# Shaping an antibody Fv against a Parabacteroides HU protein

The target is an HU family DNA-binding protein from Parabacteroides.

Target sequence: MTKTELVQRIAEDTGQKATQVKRTVEALLGIVSDTLNEGSEIRFHNFGALHPWIQIERMARNPKTGVAVKIPRRVSVKFRPGTKLLKVLNK

Starting Fv, numbered sequentially along each chain: VH: EVQLVESGGGLVQPGGSLRLSCAASEFTVDDYFMSWVRQAPGKGLEWVSVIQLFGKSKYADSVKGRFTISRDNSKNTLYLQMNSLRAEDTGVYYCAREYPFYLDYWGQGTLVTVSS VL: DIQMTQSPSSLSASVGDRVTITCQASQDIDGFANWYQQKPGKAPKLLIFDADELRTGVPSRFSASGSGTDFTFTISSLQPEDIATYYCHQSDSYAPTFGQGTRLEIK

Backbone model:
Amino acid sequence: MTKTELVQRIAEDTGQKATQVKRTVEALLGIVSDTLNEGSEIRFHNFGALHPWIQIERMARNPKTGVAVKIPRRVSVKFRPGTKLLKVLNK
Amino acid sequence: EVQLVESGGGLVQPGGSLRLSCAASEFTVDDYFMSWVRQAPGKGLEWVSVIQLFGKSKYADSVKGRFTISRDNSKNTLYLQMNSLRAEDTGVYYCAREYPFYLDYWGQGTLVTVSS
Amino acid sequence: DIQMTQSPSSLSASVGDRVTITCQASQDIDGFANWYQQKPGKAPKLLIFDADELRTGVPSRFSASGSGTDFTFTISSLQPEDIATYYCHQSDSYAPTFGQGTRLEIK
Repeated sequence: MTKTELVQRIAEDTGQKATQVKRTVEALLGIVSDTLNEGSEIRFHNFGALHPWIQIERMARNPKTGVAVKIPRRVSVKFRPGTKLLKVLNK
Repeated sequence: EVQLVESGGGLVQPGGSLRLSCAASEFTVDDYFMSWVRQAPGKGLEWVSVIQLFGKSKYADSVKGRFTISRDNSKNTLYLQMNSLRAEDTGVYYCAREYPFYLDYWGQGTLVTVSS
Repeated sequence: DIQMTQSPSSLSASVGDRVTITCQASQDIDGFANWYQQKPGKAPKLLIFDADELRTGVPSRFSASGSGTDFTFTISSLQPEDIATYYCHQSDSYAPTFGQGTRLEIK
């Protein structure tokens, strides 16, 4: 499901205009991005949480050459699913 | 092995100030949420403060405006500046690493006594 | 703040006994509950996170379960080294809070 398909589905389910739903969804994604960029988490109660985490610097091998490559430290994101979501998925 | 070593505790009069330090080894303090948790003598655990990945900080209501959490990446050390100390701030202060939403490593603690 | 209420406050049991400690949250915390062991004069130690996940290196006699507001911590067969105070902890929201503790002793 793409963002466009999600927006259309929300508009149908709520009776709202697709253009308004699109603006709301884009604002949500922007706020989530800003929150994570501040080093903070965002929690959707009974669904799960997004939190930033640091992938530490490590050595790996270039798959084409076999030569050791330094993977730099970088910021990534993890999703921690809530118990209610996991129950839905494991009925 | 991950280690956290607190220092800077001691006896201080009400209204005084104290700065706690927590030296970390085997990980970089800037890469994790870092927390302070305290325990009054014979009592339970009370969360005090957290510093998040890019320096954003949160505080318990009981210490907000009086305590400041910070860290120095060049020394790999977490700090707690405690001002306007009160008798109820007495306790053992632990630093802890938070990952993702639980405290996976704890220091041994440093005792703060606020008494006339 | 979310209150975590542990039961019992203290407990005496014999080696080999099954020990059960409960914790109730004042509101739904999903599965964001954690359990710590604190031996006298020592720092707390994480045993269980995310309601039921056993930390690597923790003996399998320790387990926990629950979601929402009701959480249970179990020692299947009490050993002498398990004498400690046990704390539940909610990490659903800031300020995170601990239960008041359960002091476990040998009869």

All structures and effects on binding here are computed rather than measured, so they may be mistaken.

## 1. VH F54H/F101G

Is there any binding penalty from VH F54H/F101G?

Result: Yes, a penalty is predicted relative to the starting design.

VH Phe54, in CDR-H2, rests against target Asn37, Gly39 and Val75. VH Phe101, in CDR-H3, lies among target Glu41, Arg43, Ala49, His51 and Arg80. The mutant cannot be placed reliably on the target. Making one ring polar and deleting the other probably sacrifices packing, though we cannot divide the blame.

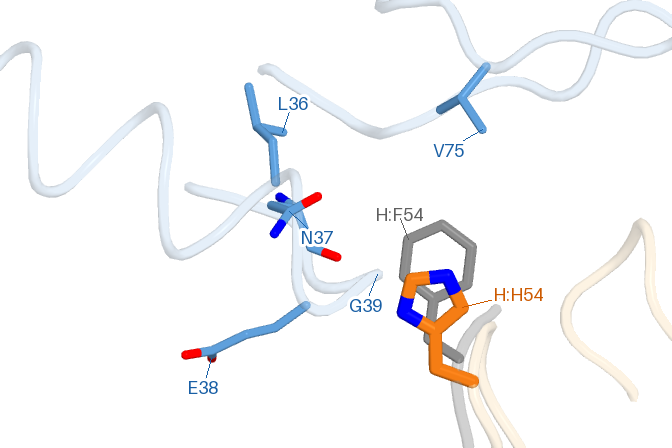
VH F54H near target Asn37, Gly39 and Val75, with the old side chain gray, the new one orange and target residues blue. Only one of the repeated predictions is pictured each time, with dashes for its possible hydrogen bonds; some don't hold up in repeat predictions, and the text doesn't count them.

## 2. VL D30H

Would you expect VL D30H to bind less or more avidly than the running best?

Result: Less avidly, by prediction.

VL Asp30, in CDR-L1, touches target Gly82 and hydrogen-bonds to the backbone of Thr83. Histidine's contacts are uncertain, but its bulkier ring may be a poor replacement for a compact hydrogen-bond acceptor.

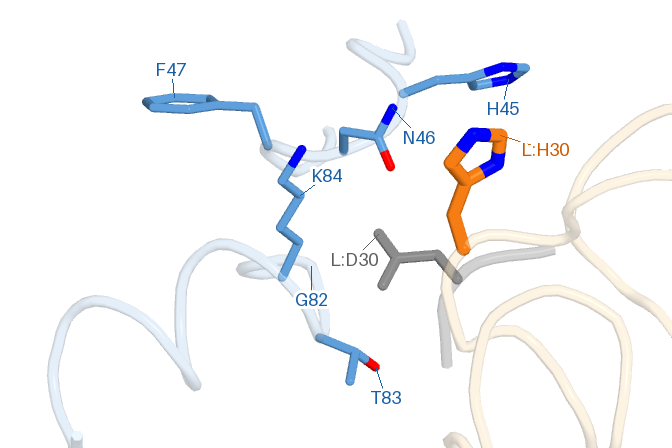
VL D30H beside target His45, Asn46, Gly82 and Thr83.

## 3. VH F54Y

How would you characterise the effect of VH F54Y?

Result: Unfavourable: modelled binding suffers.

Tyrosine adds only a hydroxyl to the ring that meets target Asn37, Gly39 and Val75, yet no dependable bound structure emerges. Perhaps this patch offers too little room or compensation for a polar group.

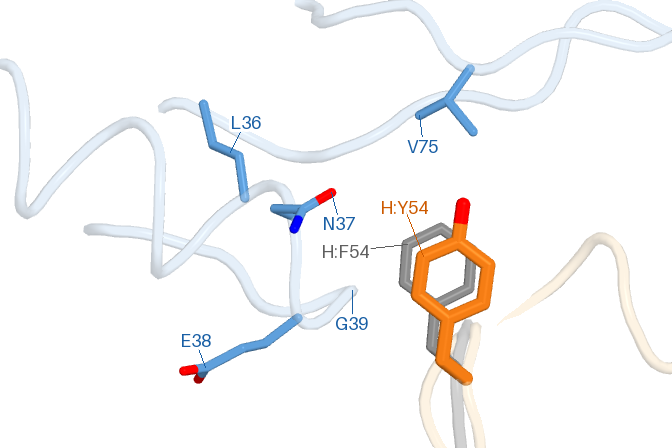
VH F54Y with target Asn37, Glu38, Gly39 and Val75.

## 4. VL F32Y

Does VL F32Y carry a binding penalty?

Result: None is predicted, and no real bonus either.

VL Phe32, in CDR-L1, leans on target Arg80, whereas tyrosine hydrogen-bonds to that residue's backbone. The exchange appears roughly even, and the starting design remains the running best.

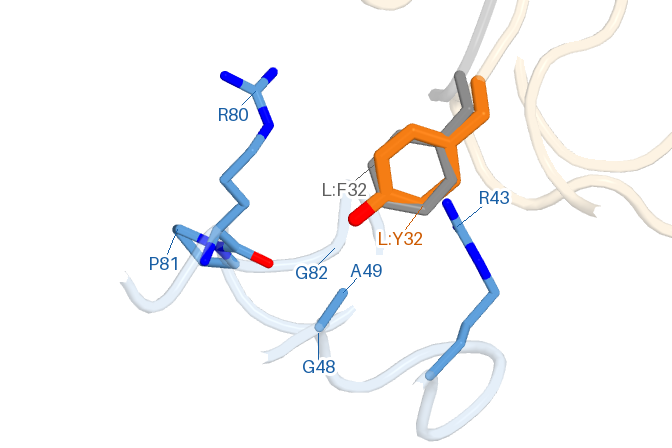
VL F32Y near target Arg43, Ala49 and Arg80.

## 5. VH Q52S

Can you tell me whether VH Q52S should bind less or more avidly?

Result: Less avidly, according to the computation.

VH Gln52, in CDR-H2, sits against target Ser40 and hydrogen-bonds to both Ser40 and Glu41. Serine is also polar but may be too short to reach them. Without a trustworthy model of the mutant complex, that remains an inference.

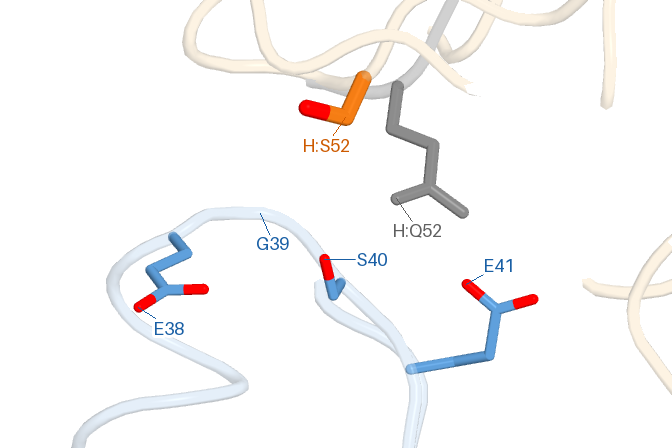
VH Q52S beside target Ser40 and Glu41.

## 6. VL D92Y

What effect does VL D92Y have on binding?

Result: Neutral: predicted binding is about the same.

This CDR-L3 position hydrogen-bonds to target Arg43 through its backbone, and tyrosine preserves that bond while touching and hydrogen-bonding to target His45. Nearby, VL Gly31 gains a backbone hydrogen bond to target Arg80, and VL Phe32 meets target Ala49. However, VL Asp28 loses its hydrogen bonds to target His45 and Asn46. Gains and losses seem to cancel, and the substitution is not kept.

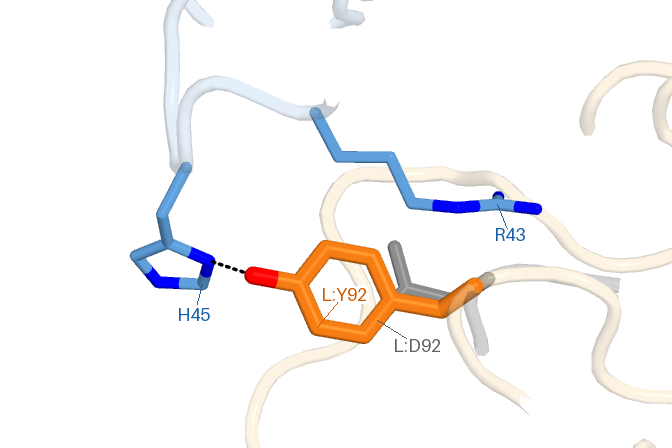
VL D92Y with target Arg43 and His45.

## 7. VH P100F

Any binding penalty from VH P100F?

Result: None; the prediction is a bonus.

VH Pro100, in CDR-H3, contacts only target His51. Phenylalanine keeps that contact, hydrogen-bonds to His51 through its own backbone, and extends to target Trp53 and Lys78. VH Phe33 also settles against target His51, while hydrogen bonds from VH Gln52 to target Glu41 and from VH Tyr99 to target Lys78 disappear.

A broad ring plausibly suits these aromatic neighbours and lysine's hydrocarbon stem, and replacing proline also supplies a backbone NH. This mutant becomes the running best.

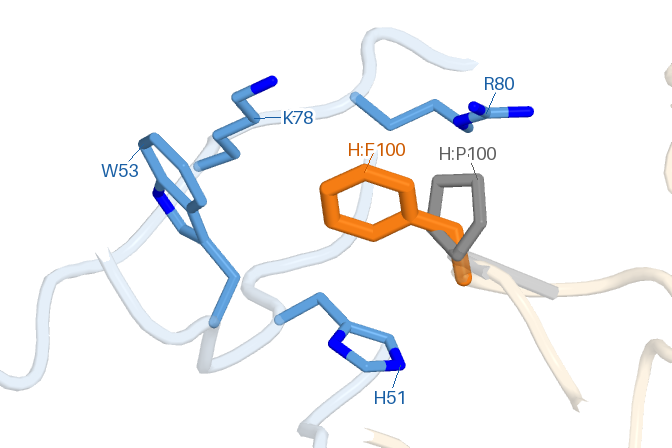
VH P100F among target His51, Trp53 and Lys78.

## 8. VL G31D

Does VL G31D bind less or more avidly than the running best?

Result: More avidly, as modelled.

VL Gly31, in CDR-L1, only grazes target Thr83. Aspartate forms a salt bridge with target Arg80 and nestles against Thr83, hydrogen-bonding to its side chain and backbone. VL Asp30 gives up its bonds to target Thr83 and meets His45, VL Asp28 loses a backbone bond to target His45, and VL Phe32 gains contact with target Arg43.

A short carboxylate seems well matched to a site offering both positive charge and hydrogen-bond donors. The substitution is carried forward with VH P100F.

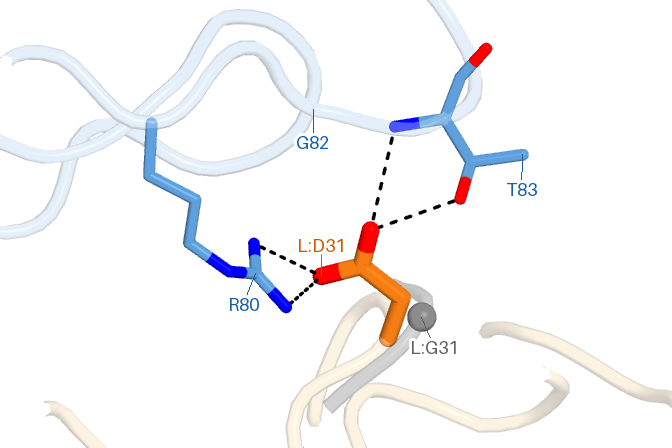
VL G31D beside target Arg80, Gly82 and Thr83.

## 9. VL F32A

How would you describe the effect of VL F32A?

Result: Strongly unfavourable: predicted binding suffers greatly.

VL Phe32 now lies against target Arg43 and Arg80, and with alanine the complex cannot be modelled confidently. Aromatic rings make good partners for arginine's long, flat-tipped side chain. Since tyrosine is tolerated in mutant 4, the ring is probably what matters.

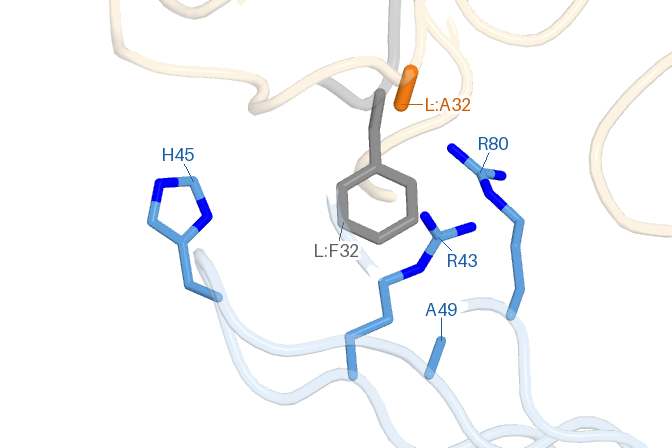
VL F32A near target Arg43 and Arg80.

## 10. VH L53Y

Is there a binding cost to VH L53Y?

Result: Yes, a cost is predicted.

In the running best, VH Leu53 of CDR-H2 touches target Pro52. Tyrosine spreads over target Gly39, Pro52, Trp53 and Ile54, and hydrogen-bonds to the Ile54 backbone. VH Asp30, Asp31 and Phe54 pick up contacts with target Ile56, Gln55 and Ile54, respectively.

However, VH Asp31 loses its salt bridge to target Arg73 and its contact with Ile54, and VH Phe33 leaves target Gly39. The larger ring may displace interactions worth more than those it adds.

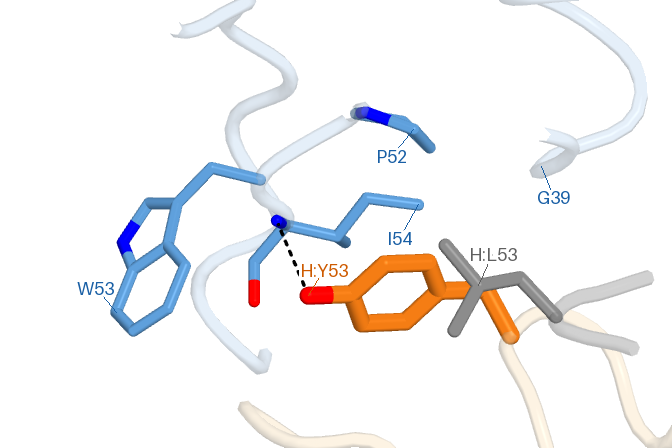
VH L53Y with target Gly39, Pro52, Trp53 and Ile54.

## 11. VH F101H/VL D92Y

May I ask whether VH F101H/VL D92Y binds less or more avidly?

Result: Far less avidly, the prediction says.

VH Phe101 is surrounded by target Glu41, Arg43, Ala49, His51 and Arg80. VL Asp92 has its backbone bond to target Arg43 and by now also touches and hydrogen-bonds to His45. Neither replacement can be positioned reliably. VL D92Y alone is neutral in an earlier background, so suspicion falls on the smaller, more polar histidine, although this pair does not isolate it.

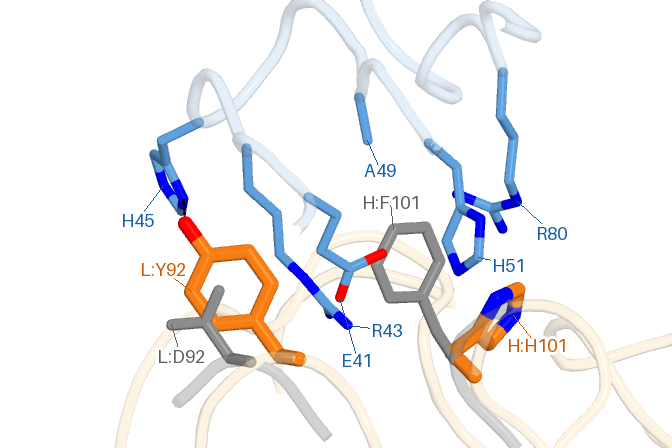
VH F101H/VL D92Y among target Glu41, Arg43, His45, His51 and Arg80.

## 12. VH L53T

What does VH L53T do to binding?

Result: It is very unfavourable: computed binding falls sharply.

VH Leu53 offers target Pro52 a nonpolar surface, while threonine is shorter and polar and yields no convincing bound arrangement. Taken with the tyrosine result, this suggests a preference for a medium-sized hydrophobic side chain, though leucine's modest contact does not explain so large a loss.

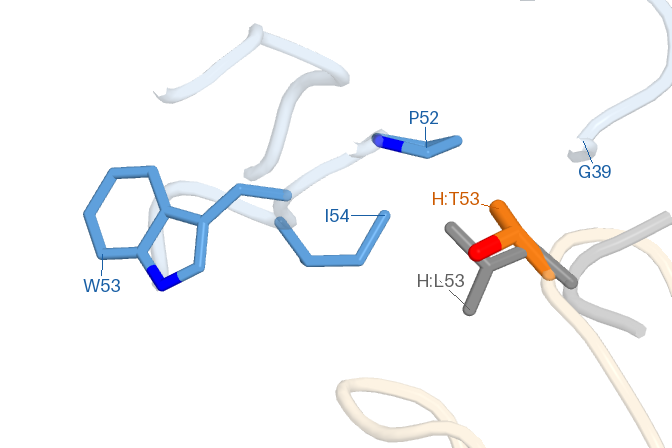
VH L53T near target Pro52 and Ile54.

## 13. VH D30R/F33Y

Any penalty from VH D30R/F33Y, both in CDR-H1?

Result: None; a bonus is predicted.

VH Asp30 has no stable target contact, and arginine here brings a positive charge close to target Arg73, which would ordinarily be repulsive. VH Phe33 touches target Gly39 and His51. Tyrosine retains the His51 contact and hydrogen-bonds to the backbones of target Gly39 and Glu41, as well as the Glu41 side chain.

Those bonds offer a plausible explanation, but neither substitution is tested alone, so the credit belongs to the pair. Both enter the running best.

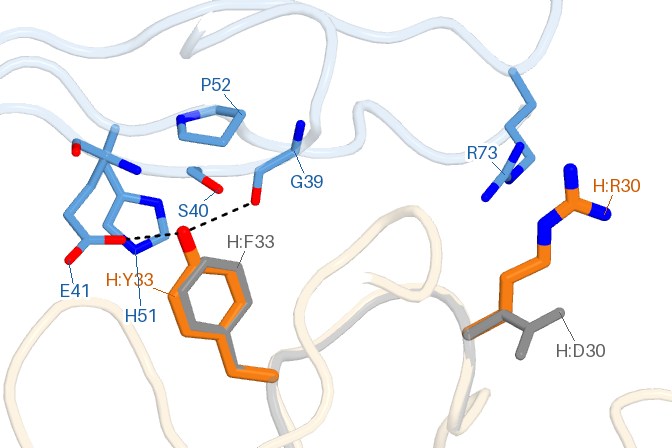
VH D30R/F33Y with target Gly39, Glu41, His51 and Arg73.

## 14. VL F32Y

In this background, should VL F32Y bind less or more avidly?

Result: About equally avidly, as modelled.

Either ring rests on target Arg43 and Arg80. VH Phe100 loses its backbone hydrogen bond to target His51, with little apparent consequence. The hydroxyl again brings no clear advantage, so VL Phe32 stays.

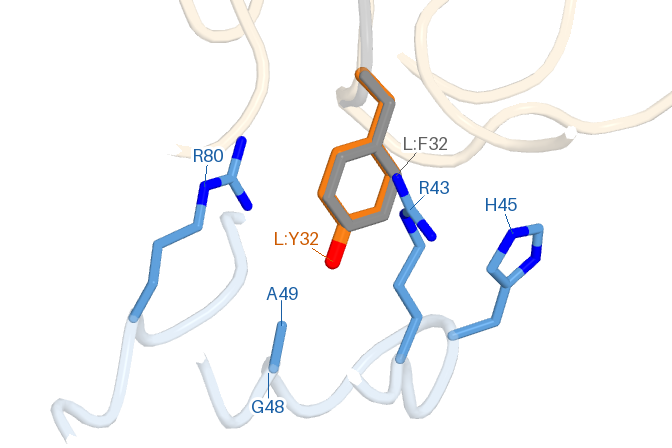
VL F32Y beside target Arg43, His45 and Arg80.

## 15. VH R30K/F54H

How would you characterise the effect of VH R30K/F54H?

Result: Unfavourable: binding is expected to suffer.

Lysine at VH position 30 leaves a positive charge near target Arg73. VH Phe54 covers target Asn37, Glu38, Gly39 and Val75. Histidine keeps Glu38 and Gly39 and hydrogen-bonds to the Asn37 backbone, but no longer reaches Val75. Lost nonpolar contact is a reasonable guess, consistent with the other polar rings faring poorly here, though lysine may contribute. Neither substitution is kept.

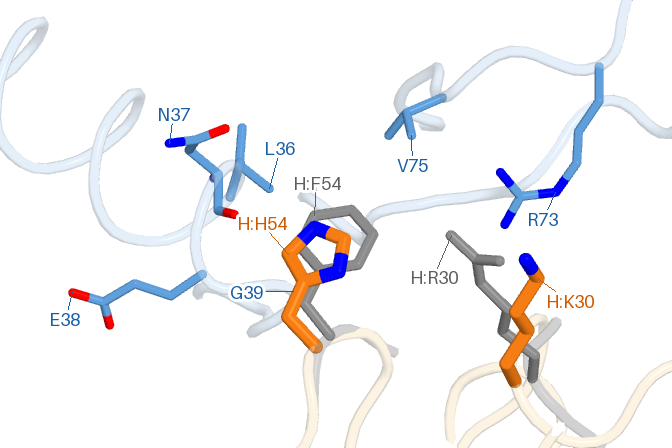
VH R30K/F54H near target Asn37, Glu38, Gly39, Arg73 and Val75.

## What does this target want from a binder?

The overall best design carries VH D30R/F33Y/P100F and VL G31D. It is predicted to bind far better than the start, with moderate confidence in the modelled interface.

Final sequence: VH: EVQLVESGGGLVQPGGSLRLSCAASEFTVRDYYMSWVRQAPGKGLEWVSVIQLFGKSKYADSVKGRFTISRDNSKNTLYLQMNSLRAEDTGVYYCAREYFFYLDYWGQGTLVTVSS VL: DIQMTQSPSSLSASVGDRVTITCQASQDIDDFANWYQQKPGKAPKLLIFDADELRTGVPSRFSASGSGTDFTFTISSLQPEDIATYYCHQSDSYAPTFGQGTRLEIK

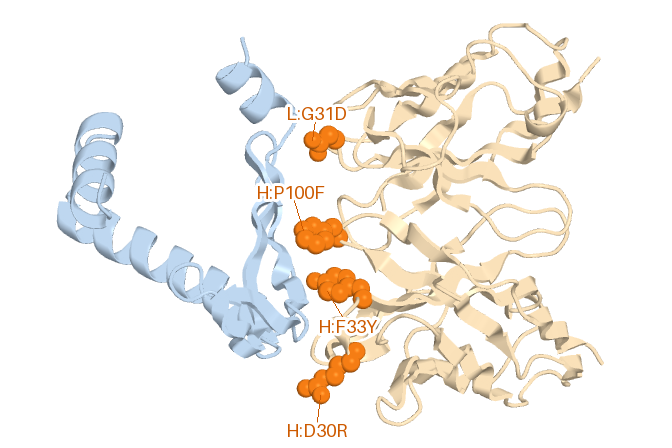
The whole final complex, with the target pale blue, the binder pale orange and the side chains that differ from the start as orange spheres.

The predictions favour an aromatic centre: VH Phe100 against target His51, Trp53 and Lys78, and VH Phe101 among target Glu41, Arg43, Ala49, His51 and Arg80. At VL position 32, either phenylalanine or tyrosine serves against target Arg43 and Arg80. In CDR-H2, they favour nonpolar VH Leu53 by target Pro52 and Ile54, and VH Phe54 by target Val75.

Around that centre, they favour well-placed polar groups. VL Asp31 engages target Arg80 and Thr83, VL Asp30 meets target His45 and Asn46, and VH Gln52 reaches target Ser40. VH Tyr33, introduced together with VH Arg30, bonds to target Gly39 and Glu41. Salt bridges from VH Asp31, VH Lys56 and VL Asp50 to target Arg73, Glu38 and Arg80, respectively, are present but never tested directly.

The predictions argue against removing the ring at VL position 32, shortening VH Gln52, putting histidine at VL position 30, or swapping VH Leu53 for threonine or tyrosine. They also disfavour polar rings at VH position 54 and, on evidence from paired substitutions only, glycine or histidine at VH position 101. Extra contacts alone do not ensure better predicted binding, so weigh each against what its neighbours give up.